# Nanobody design against Lapidilactobacillus Prp

The target is the ribosomal-processing cysteine protease Prp from Lapidilactobacillus.

Target sequence: MIQVVLHHEGDLTTPIDGYRIYGHANYAEKGQDIVCAAVSVLSVTITDELEAPIIESHSDNTLGVTQFKDCPENRVLINALEHGLRSIQRDYGGFIAVNDATGGW

Starting nanobody, numbered sequentially along the chain: EVQLVESGGGLVQTGDSLRLSCAASGSDFPFNSMAWFRQAPGKQRELVARVILTGRAFYADFAKVRFTISRDTAKQTVYLQMSSLRPEDTAVYYCAVRLLFRYYWGQGTQVTVSS

Structure prediction before any mutation:
């Protein structure tokens, strides 16, 4: 199952200020997994376009962004990321879990 | 196996320029991001610059004016042009590439800037 953590700076009504994505969907075999492919393209593309991100650089198959510049361009990108991930969860809920976090990671 | 080979480091004087190169091999796919990081003794590794598939580049604040990153996607090679070098730029410079979620790291090349 793919695990997504959307982190909020205050309560769940405040903007997302970081995220972590890890695990495997196990929807299909490697190279055929449309759930893994959708999450990967969306998350990698959005992360690449962020201004001033702090990207976790460890190689444990976790994509993590713990900080990024507070600017309108990043806000649009993060809103698109959230919308896309929640849409994938709606259609493939057994293969991806999107959870919200506050406070500590 | 992804392998990265950095070159172009060395000992230079304050105000000099250097061009770092990093050739990547072992992937049939273009890397999503190619980047340079640096680590001075006793300090944490920090991003210098990164360049993505579209050719758009992103810089740390200290690098925005003095450094230029570029990539040649056909050669899977990333470059860092460093100008107006200062003693505080002394560090090991690491090439890094990202394919999907995974980073791959070079062995590093030493840059030493003398007064």
């Amino acid at each position: 199952m793919i695990q997504v953590v959307l982190h909020h700076e205050g309560d769940l009504t405040t903007p997302i200020d970081g995220y972590r994505i890890y695990g495997h969907a196990n929807y299909a075999e490697k190279g055929q997994d449309i759930v893994c492919a959708a999450v990967s393209v969306l998350s990698v593309t959005i992360t690449d376009e962020l201004e001033a991100p702090i990207i976790e650089s460890h190689s444990d198959n976790t994509l993590g962004v713990t900080q990024f510049k507070d600017c309108p361009e990043n806000r649009v990108l993060i809103n698109a990321l959230e919308h896309g991930l929640r849409s994938i969860q709606r259609d493939y809920g057994g293969f991806i879990a999107v959870n919200d976090a506050t406070g500590g990671w | 196996e992804v392998q990265l080979v950095e070159s172009g480091g060395g000992l230079v004087q304050t105000g000099d320029s250097l061009r770092l190169s990093c050739a990547a091999s072992g992937s049939d796919f273009p890397f999503n991001s190619m980047a340079w990081f640096r680590q001075a003794p006793g300090k944490q590794r920090e991003l210098v610059a990164r360049v993505i598939l579209t050719g758009r580049a992103f810089y740390a604040d200290f690098a925005k004016v003095r450094f230029t990153i570029s990539r040649d996607t056909a050669k899977q090679t990333v470059y860092l042009q460093m100008s107006s070098l200062r003693p505080e730029d002394t560090a090991v410079y690491y090439c890094a590439v990202r394919l999907l979620f995974r980073y791959y790291w070079g062995q590093g090349t030493q840059v030493t800037v003398s007064s």

All structures and binding changes here come from computed predictions for each variant, not from measurements.

## CDR3 and its neighbours

With R to V at position 98 and Y to D at position 103, we'd expect weaker binding than the parent's, here the starting design. In CDR3, R98 forms a salt bridge with target D48, while Y103 only grazes target I55, E56 and S57. The variant has no reliable pose. Valine cannot pair with a carboxylate, and the new aspartate may be unwelcome near an acidic surface.

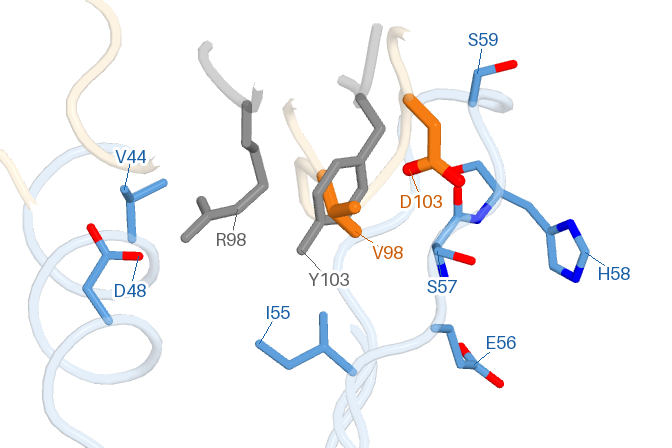
R to V at 98 and Y to D at 103, overlaid on the parent's pose near target D48 and I55, with old side chains gray, new ones orange and target residues blue. Each close-up shows one of several predicted models, with close polar atoms joined by dashes; the text follows the consensus of the predictions, so the two can differ.

N to D at position 32 with F to D at position 101 likely makes a far looser binder. N32 in CDR1 rests on target V44, and F101 in CDR3 nestles among target I21, S40, V44, N61 and L63. The model cannot place the variant with confidence, plausibly because both edits push charge against a partly hydrophobic patch.

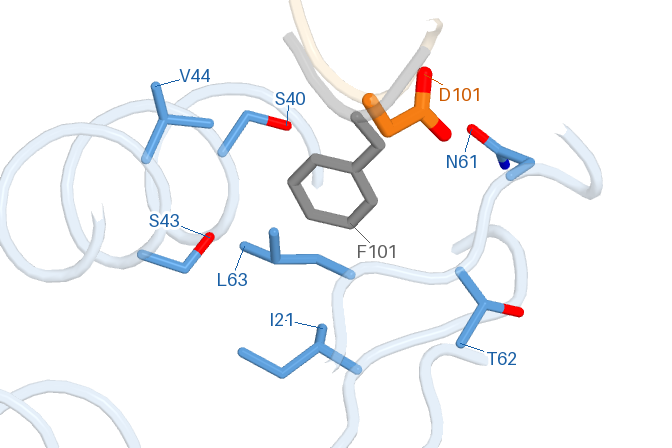
F to D at 101, overlaid on the parent's pose near target I21, V44 and L63.

After R to K at position 56 and Y to L at position 103, predicted affinity is about level with the parent's. In CDR2, lysine keeps the salt bridge that arginine makes with target E49. L103 brushes only target S57, but the tyrosine's contacts are faint to begin with. The parent stays.

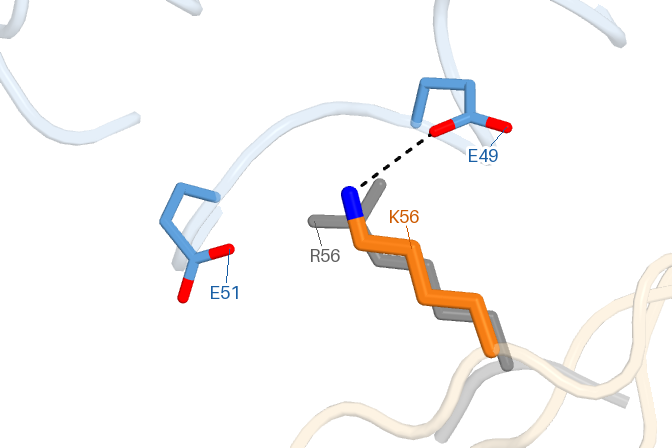
R to K at 56, with target E49 and E51.

For F to Y at position 101 with R to K at position 102, we'd expect stronger binding than the parent's. The ring at 101 still lies against target I21, V44, N61 and L63, trades S40 for S43 and T62, and now hydrogen bonds to S43. R102 skims target S59, whereas K102 has no lasting contact. Tyrosine seems suited to a hydrophobic patch with a polar rim, though the edits are not separated. This variant becomes the parent.

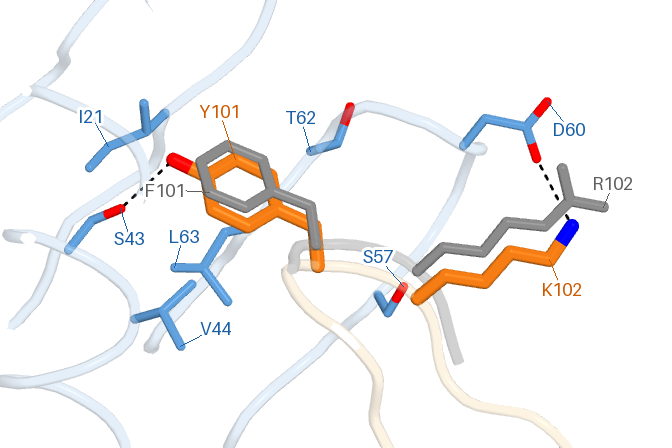
F to Y at 101 and R to K at 102, with target I21, S43, V44 and L63.

## CDR2 and the acidic patch

R to K at position 56, now alone, likely makes the binder much looser. In this parent R56 bridges both target E49 and E51, and the lysine variant has no dependable pose. Arginine's broad guanidinium may span two carboxylates better than lysine can, which would fit the earlier tolerance of lysine when only E49 is engaged.

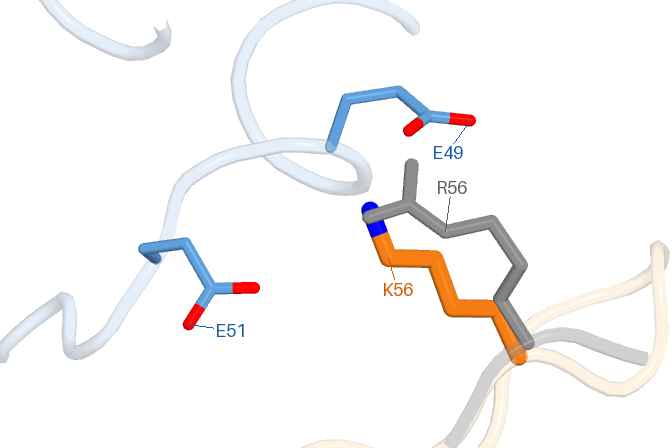
R to K at 56, with target E49 and E51.

After I to Y at position 52 and R to N at position 56, the model predicts a large loss in affinity. I52 in CDR2 leans on target D48, and R56 pairs with target E49 and E51. The variant's placement is uncertain. Asparagine has no charge for the glutamates, and tyrosine may be too bulky for the isoleucine's space.

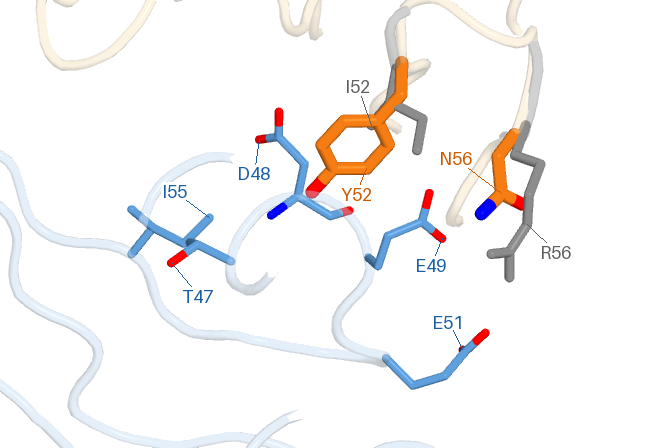
R to N at 56 and I to Y at 52, overlaid on the parent's pose near target D48, E49 and E51.

With T to L at position 54 and R to D at position 98, we'd expect far weaker binding. T54 in CDR2 makes no consistent contact, so suspicion falls on position 98, where a salt bridge to target D48 would give way to repulsion between two acids. No trustworthy pose emerges to confirm this.

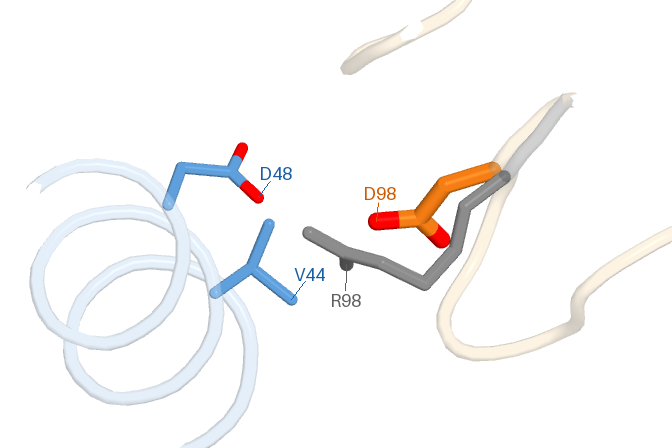
R to D at 98, overlaid on the parent's pose near target V44 and D48.

I to H at position 52 with R to K at position 56 likely loosens binding sharply, and the pose is unresolved. Histidine puts a polar ring where isoleucine presses on target D48, and lysine again replaces the double bridge to target E49 and E51. The lysine alone is enough for such a drop on this parent, so we learn little about histidine.

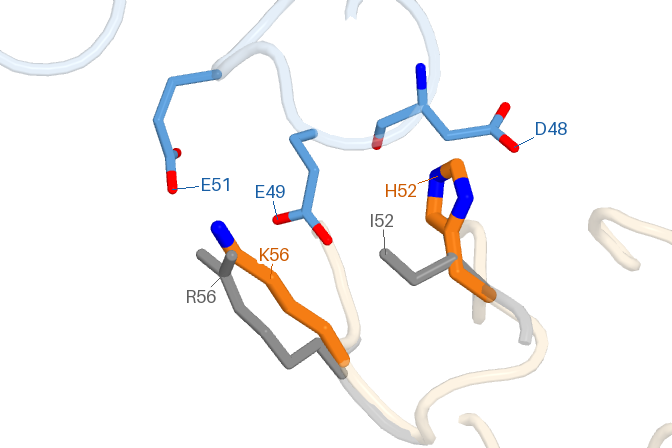
R to K at 56 and I to H at 52, overlaid on the parent's pose near target D48, E49 and E51.

## Contacts around target S43 and D48

After R to V at position 98 and Y to R at position 101, predicted affinity falls far below the parent's. No convincing pose remains. Valine gives up the charge facing target D48, and arginine is probably a poor substitute for a ring lying on target I21, V44 and L63.

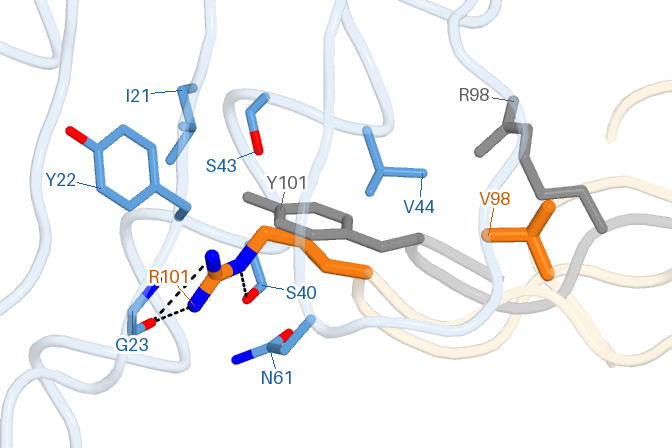
Y to R at 101 and R to V at 98, with target I21, S43 and V44.

For I to H at position 52 with Y to F at position 101, we'd expect much weaker binding. Phenylalanine lacks the hydroxyl for target S43, and histidine changes the surface offered to target D48. The variant does not dock reliably. Since the starting design docks with F101, the histidine may contribute to the drop.

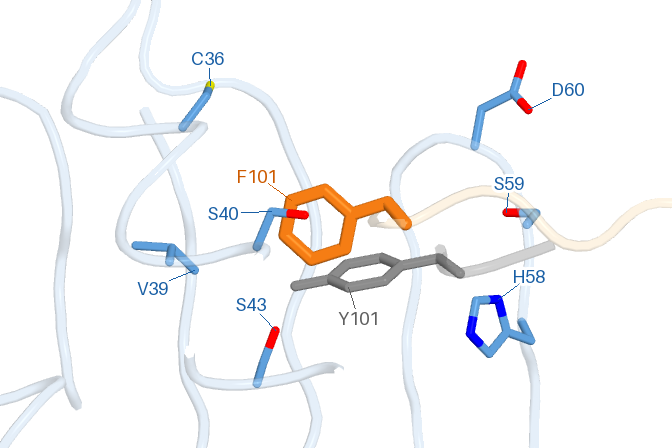
Y to F at 101, with target V39, S40 and S43.

S to K at position 33 with Y to E at position 101 likely gives a far looser binder, with no settled pose. S33 in CDR1 just reaches target D48, so lysine could offer a complementary charge, though it may crowd the site. Glutamate would strip the ring from target I21, V44 and L63 and put an acid near target D60.

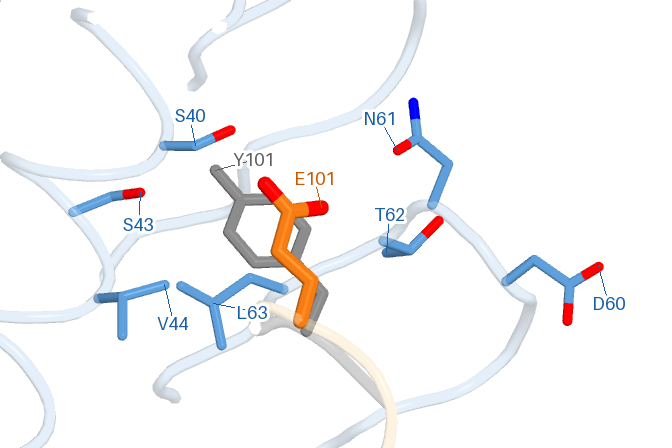
Y to E at 101, overlaid on the parent's pose near target S43, V44, D60 and L63.

After R to V at position 98 and Y to L at position 103, the model predicts a steep loss in affinity and cannot fix a pose. R98 pairs with target D48, and in this parent Y103 sits against target I55. Leucine is tolerated earlier, which points toward the lost salt bridge, but the tyrosine has a firmer contact to lose now.

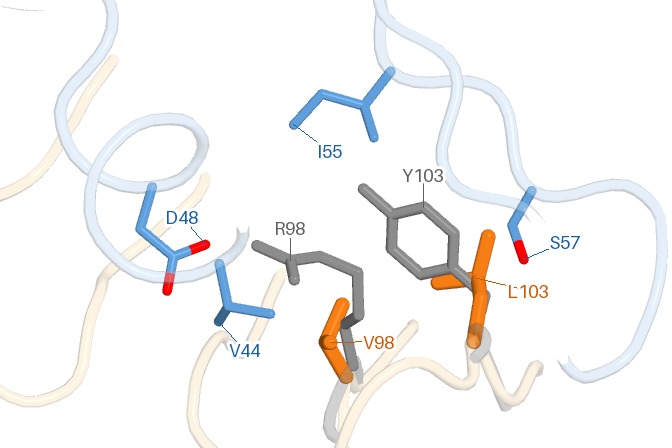
Y to L at 103 and R to V at 98, overlaid on the parent's pose near target D48 and I55.

With F to T at position 58 and Y to F at position 101, we'd expect binding far weaker than the parent's. F58 in CDR2 lies across target E49 and E51, a surface that threonine is probably too small to cover. The hydroxyl for target S43 also goes. The pose is doubtful, and either edit could be responsible.

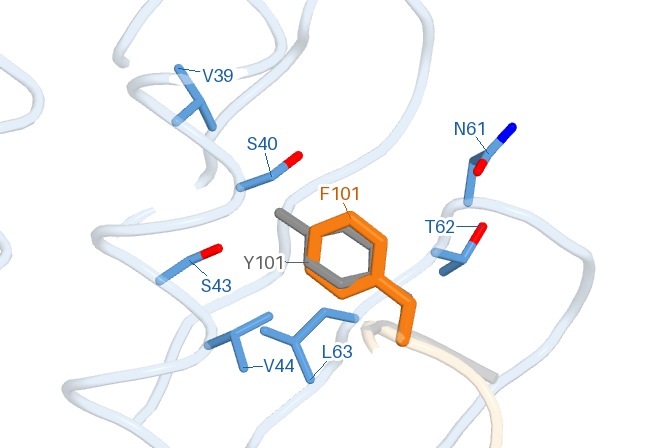
Y to F at 101, with target S43, V44 and L63.

## The CDR3 flanks and the surrounding loops

Y to M at position 103 likely makes a looser binder. Tyrosine rests on target I55, while methionine holds no steady contact. With only one edit, this suggests that a flat ring covers I55 better than a flexible chain does.

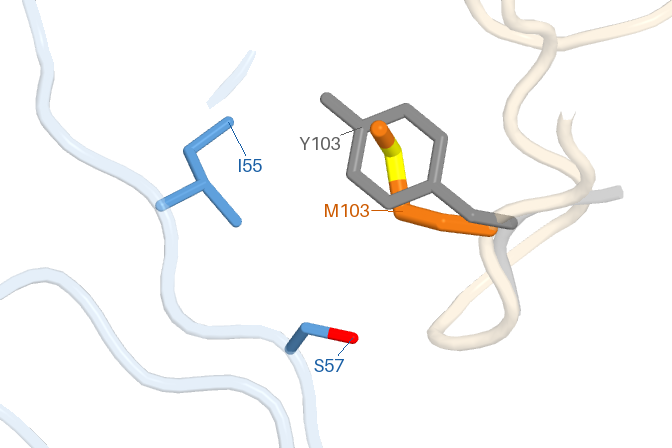
Y to M at 103, with target I55 and S57.

After L to G at position 100, the binder shows a predicted gain in affinity. This CDR3 position only grazes target V44 with either residue, so the contacts do not explain the gain. Glycine may give the backbone more freedom to seat the neighbouring Y101. The edit is carried into the new parent.

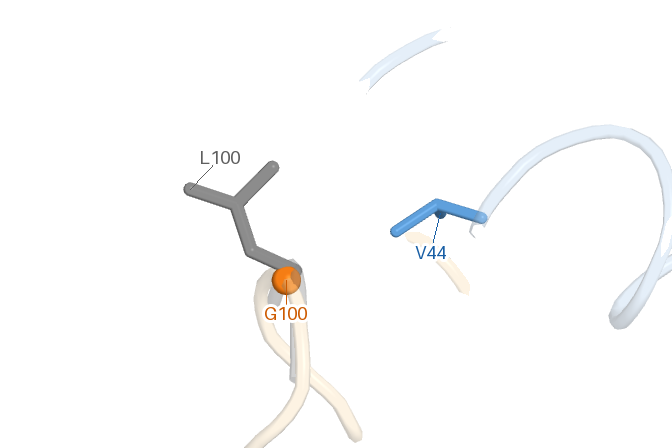
L to G at 100, with target V44.

For R to F at position 98 with Y to V at position 101, we'd expect much weaker binding, and the model finds no credible pose. Phenylalanine has bulk but no charge for target D48. Valine is hydrophobic, but it cannot hydrogen bond to target S43 and is probably too short to span target I21, V44 and L63.

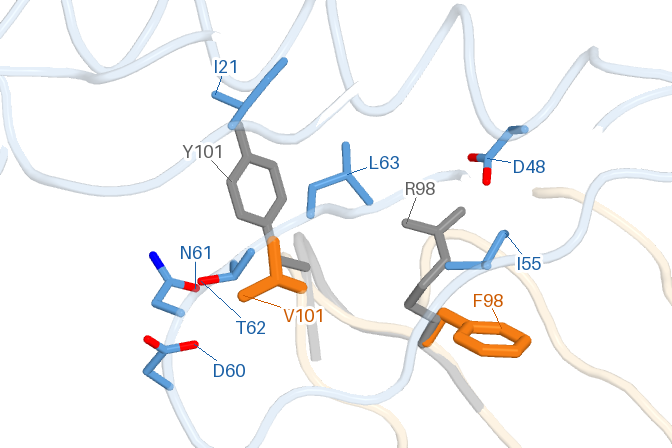
Y to V at 101 and R to F at 98, overlaid on the parent's pose near target I21, D48 and L63.

S to F at position 33 with R to T at position 50 likely makes the binder far looser. R50 in CDR2 hydrogen bonds to the backbone of target D48 and L50 and lies against target P53, contacts that threonine would struggle to reach. Phenylalanine adds bulk where serine only brushes target D48. The resulting pose is unreliable.

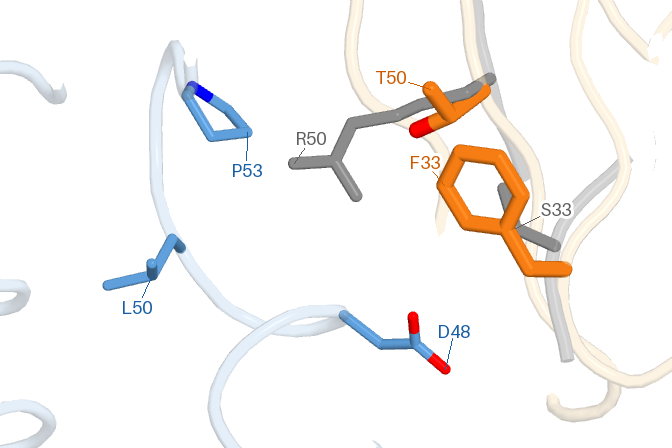
R to T at 50 and S to F at 33, with target D48, L50 and P53.

After F to S at position 29 and R to K at position 56, predicted affinity rises above the parent's. Position 29 in CDR1 has no stable contact before or after. R56 bridges only target E49 in this parent, and lysine keeps that bridge, consistent with its being tolerated when E51 is not engaged. Elsewhere, binder Y101 gains a backbone hydrogen bond to target S57, and both Y101 and K102 settle against target D60. The loops may shift slightly, but neither edit can be credited alone. Both pass to the new parent.

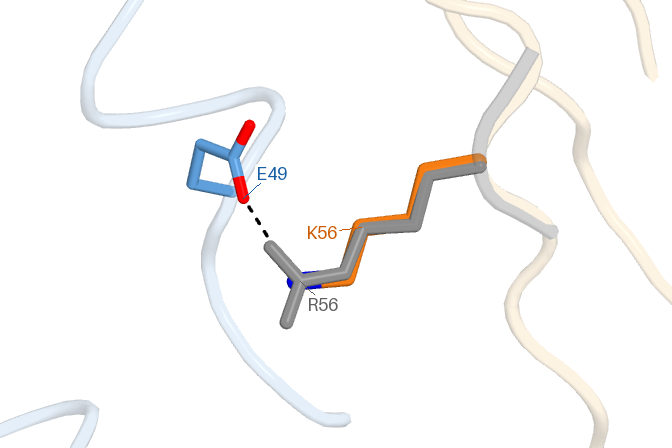
R to K at 56, with target E49.

With R to G at position 50 and R to M at position 98, we'd expect far weaker binding. Glycine has no side chain to reach P53 or the backbone of D48 and L50 on the target, and methionine cannot form the salt bridge to D48. Losing both arginines plausibly explains why no clear pose is found.

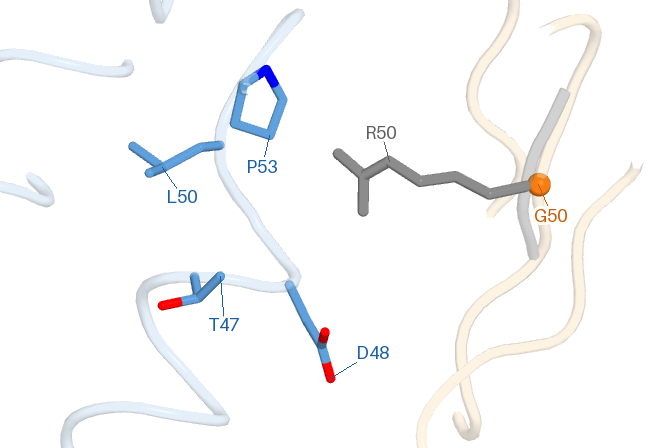
R to G at 50, overlaid on the parent's pose near target D48, L50 and P53.

## The interface as a whole

The best design carries F to S at position 29, R to K at 56, L to G at 100, F to Y at 101 and R to K at 102. It has a confidently modelled interface and is predicted to bind far more strongly than the starting design.

Its sequence: EVQLVESGGGLVQTGDSLRLSCAASGSDSPFNSMAWFRQAPGKQRELVARVILTGKAFYADFAKVRFTISRDTAKQTVYLQMSSLRPEDTAVYYCAVRLGYKYYWGQGTQVTVSS

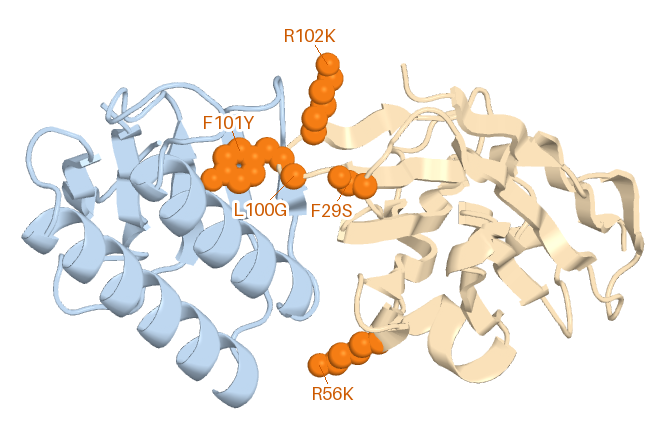
The whole final complex, with the target pale blue, the binder pale orange and side chains that differ from the start as orange spheres.

The predictions favor an aromatic ring at binder position 101, preferably tyrosine, to cover target I21, V44 and L63 and hydrogen bond to S43. Beside it they favor glycine over leucine at 100, and tyrosine over methionine at 103 against target I55. Binder K102 on target D60 and N32 on target V44 complete this side.

Along the target's acidic stretch, they favor positive charge: binder R98 for D48, R50 for the backbone of D48 and L50, and a basic residue at 56 for E49. Arginine appears necessary at 56 when it also engages target E51, and lysine otherwise serves. Binder I52 and F58 supply the surrounding packing.

Variants that remove R50 or R98, replace I52 or F58, enlarge S33, or put a charged or small residue at 101 all have weaker predicted binding. These changes are best avoided, though each is seen only alongside another edit, so its individual cost remains an inference.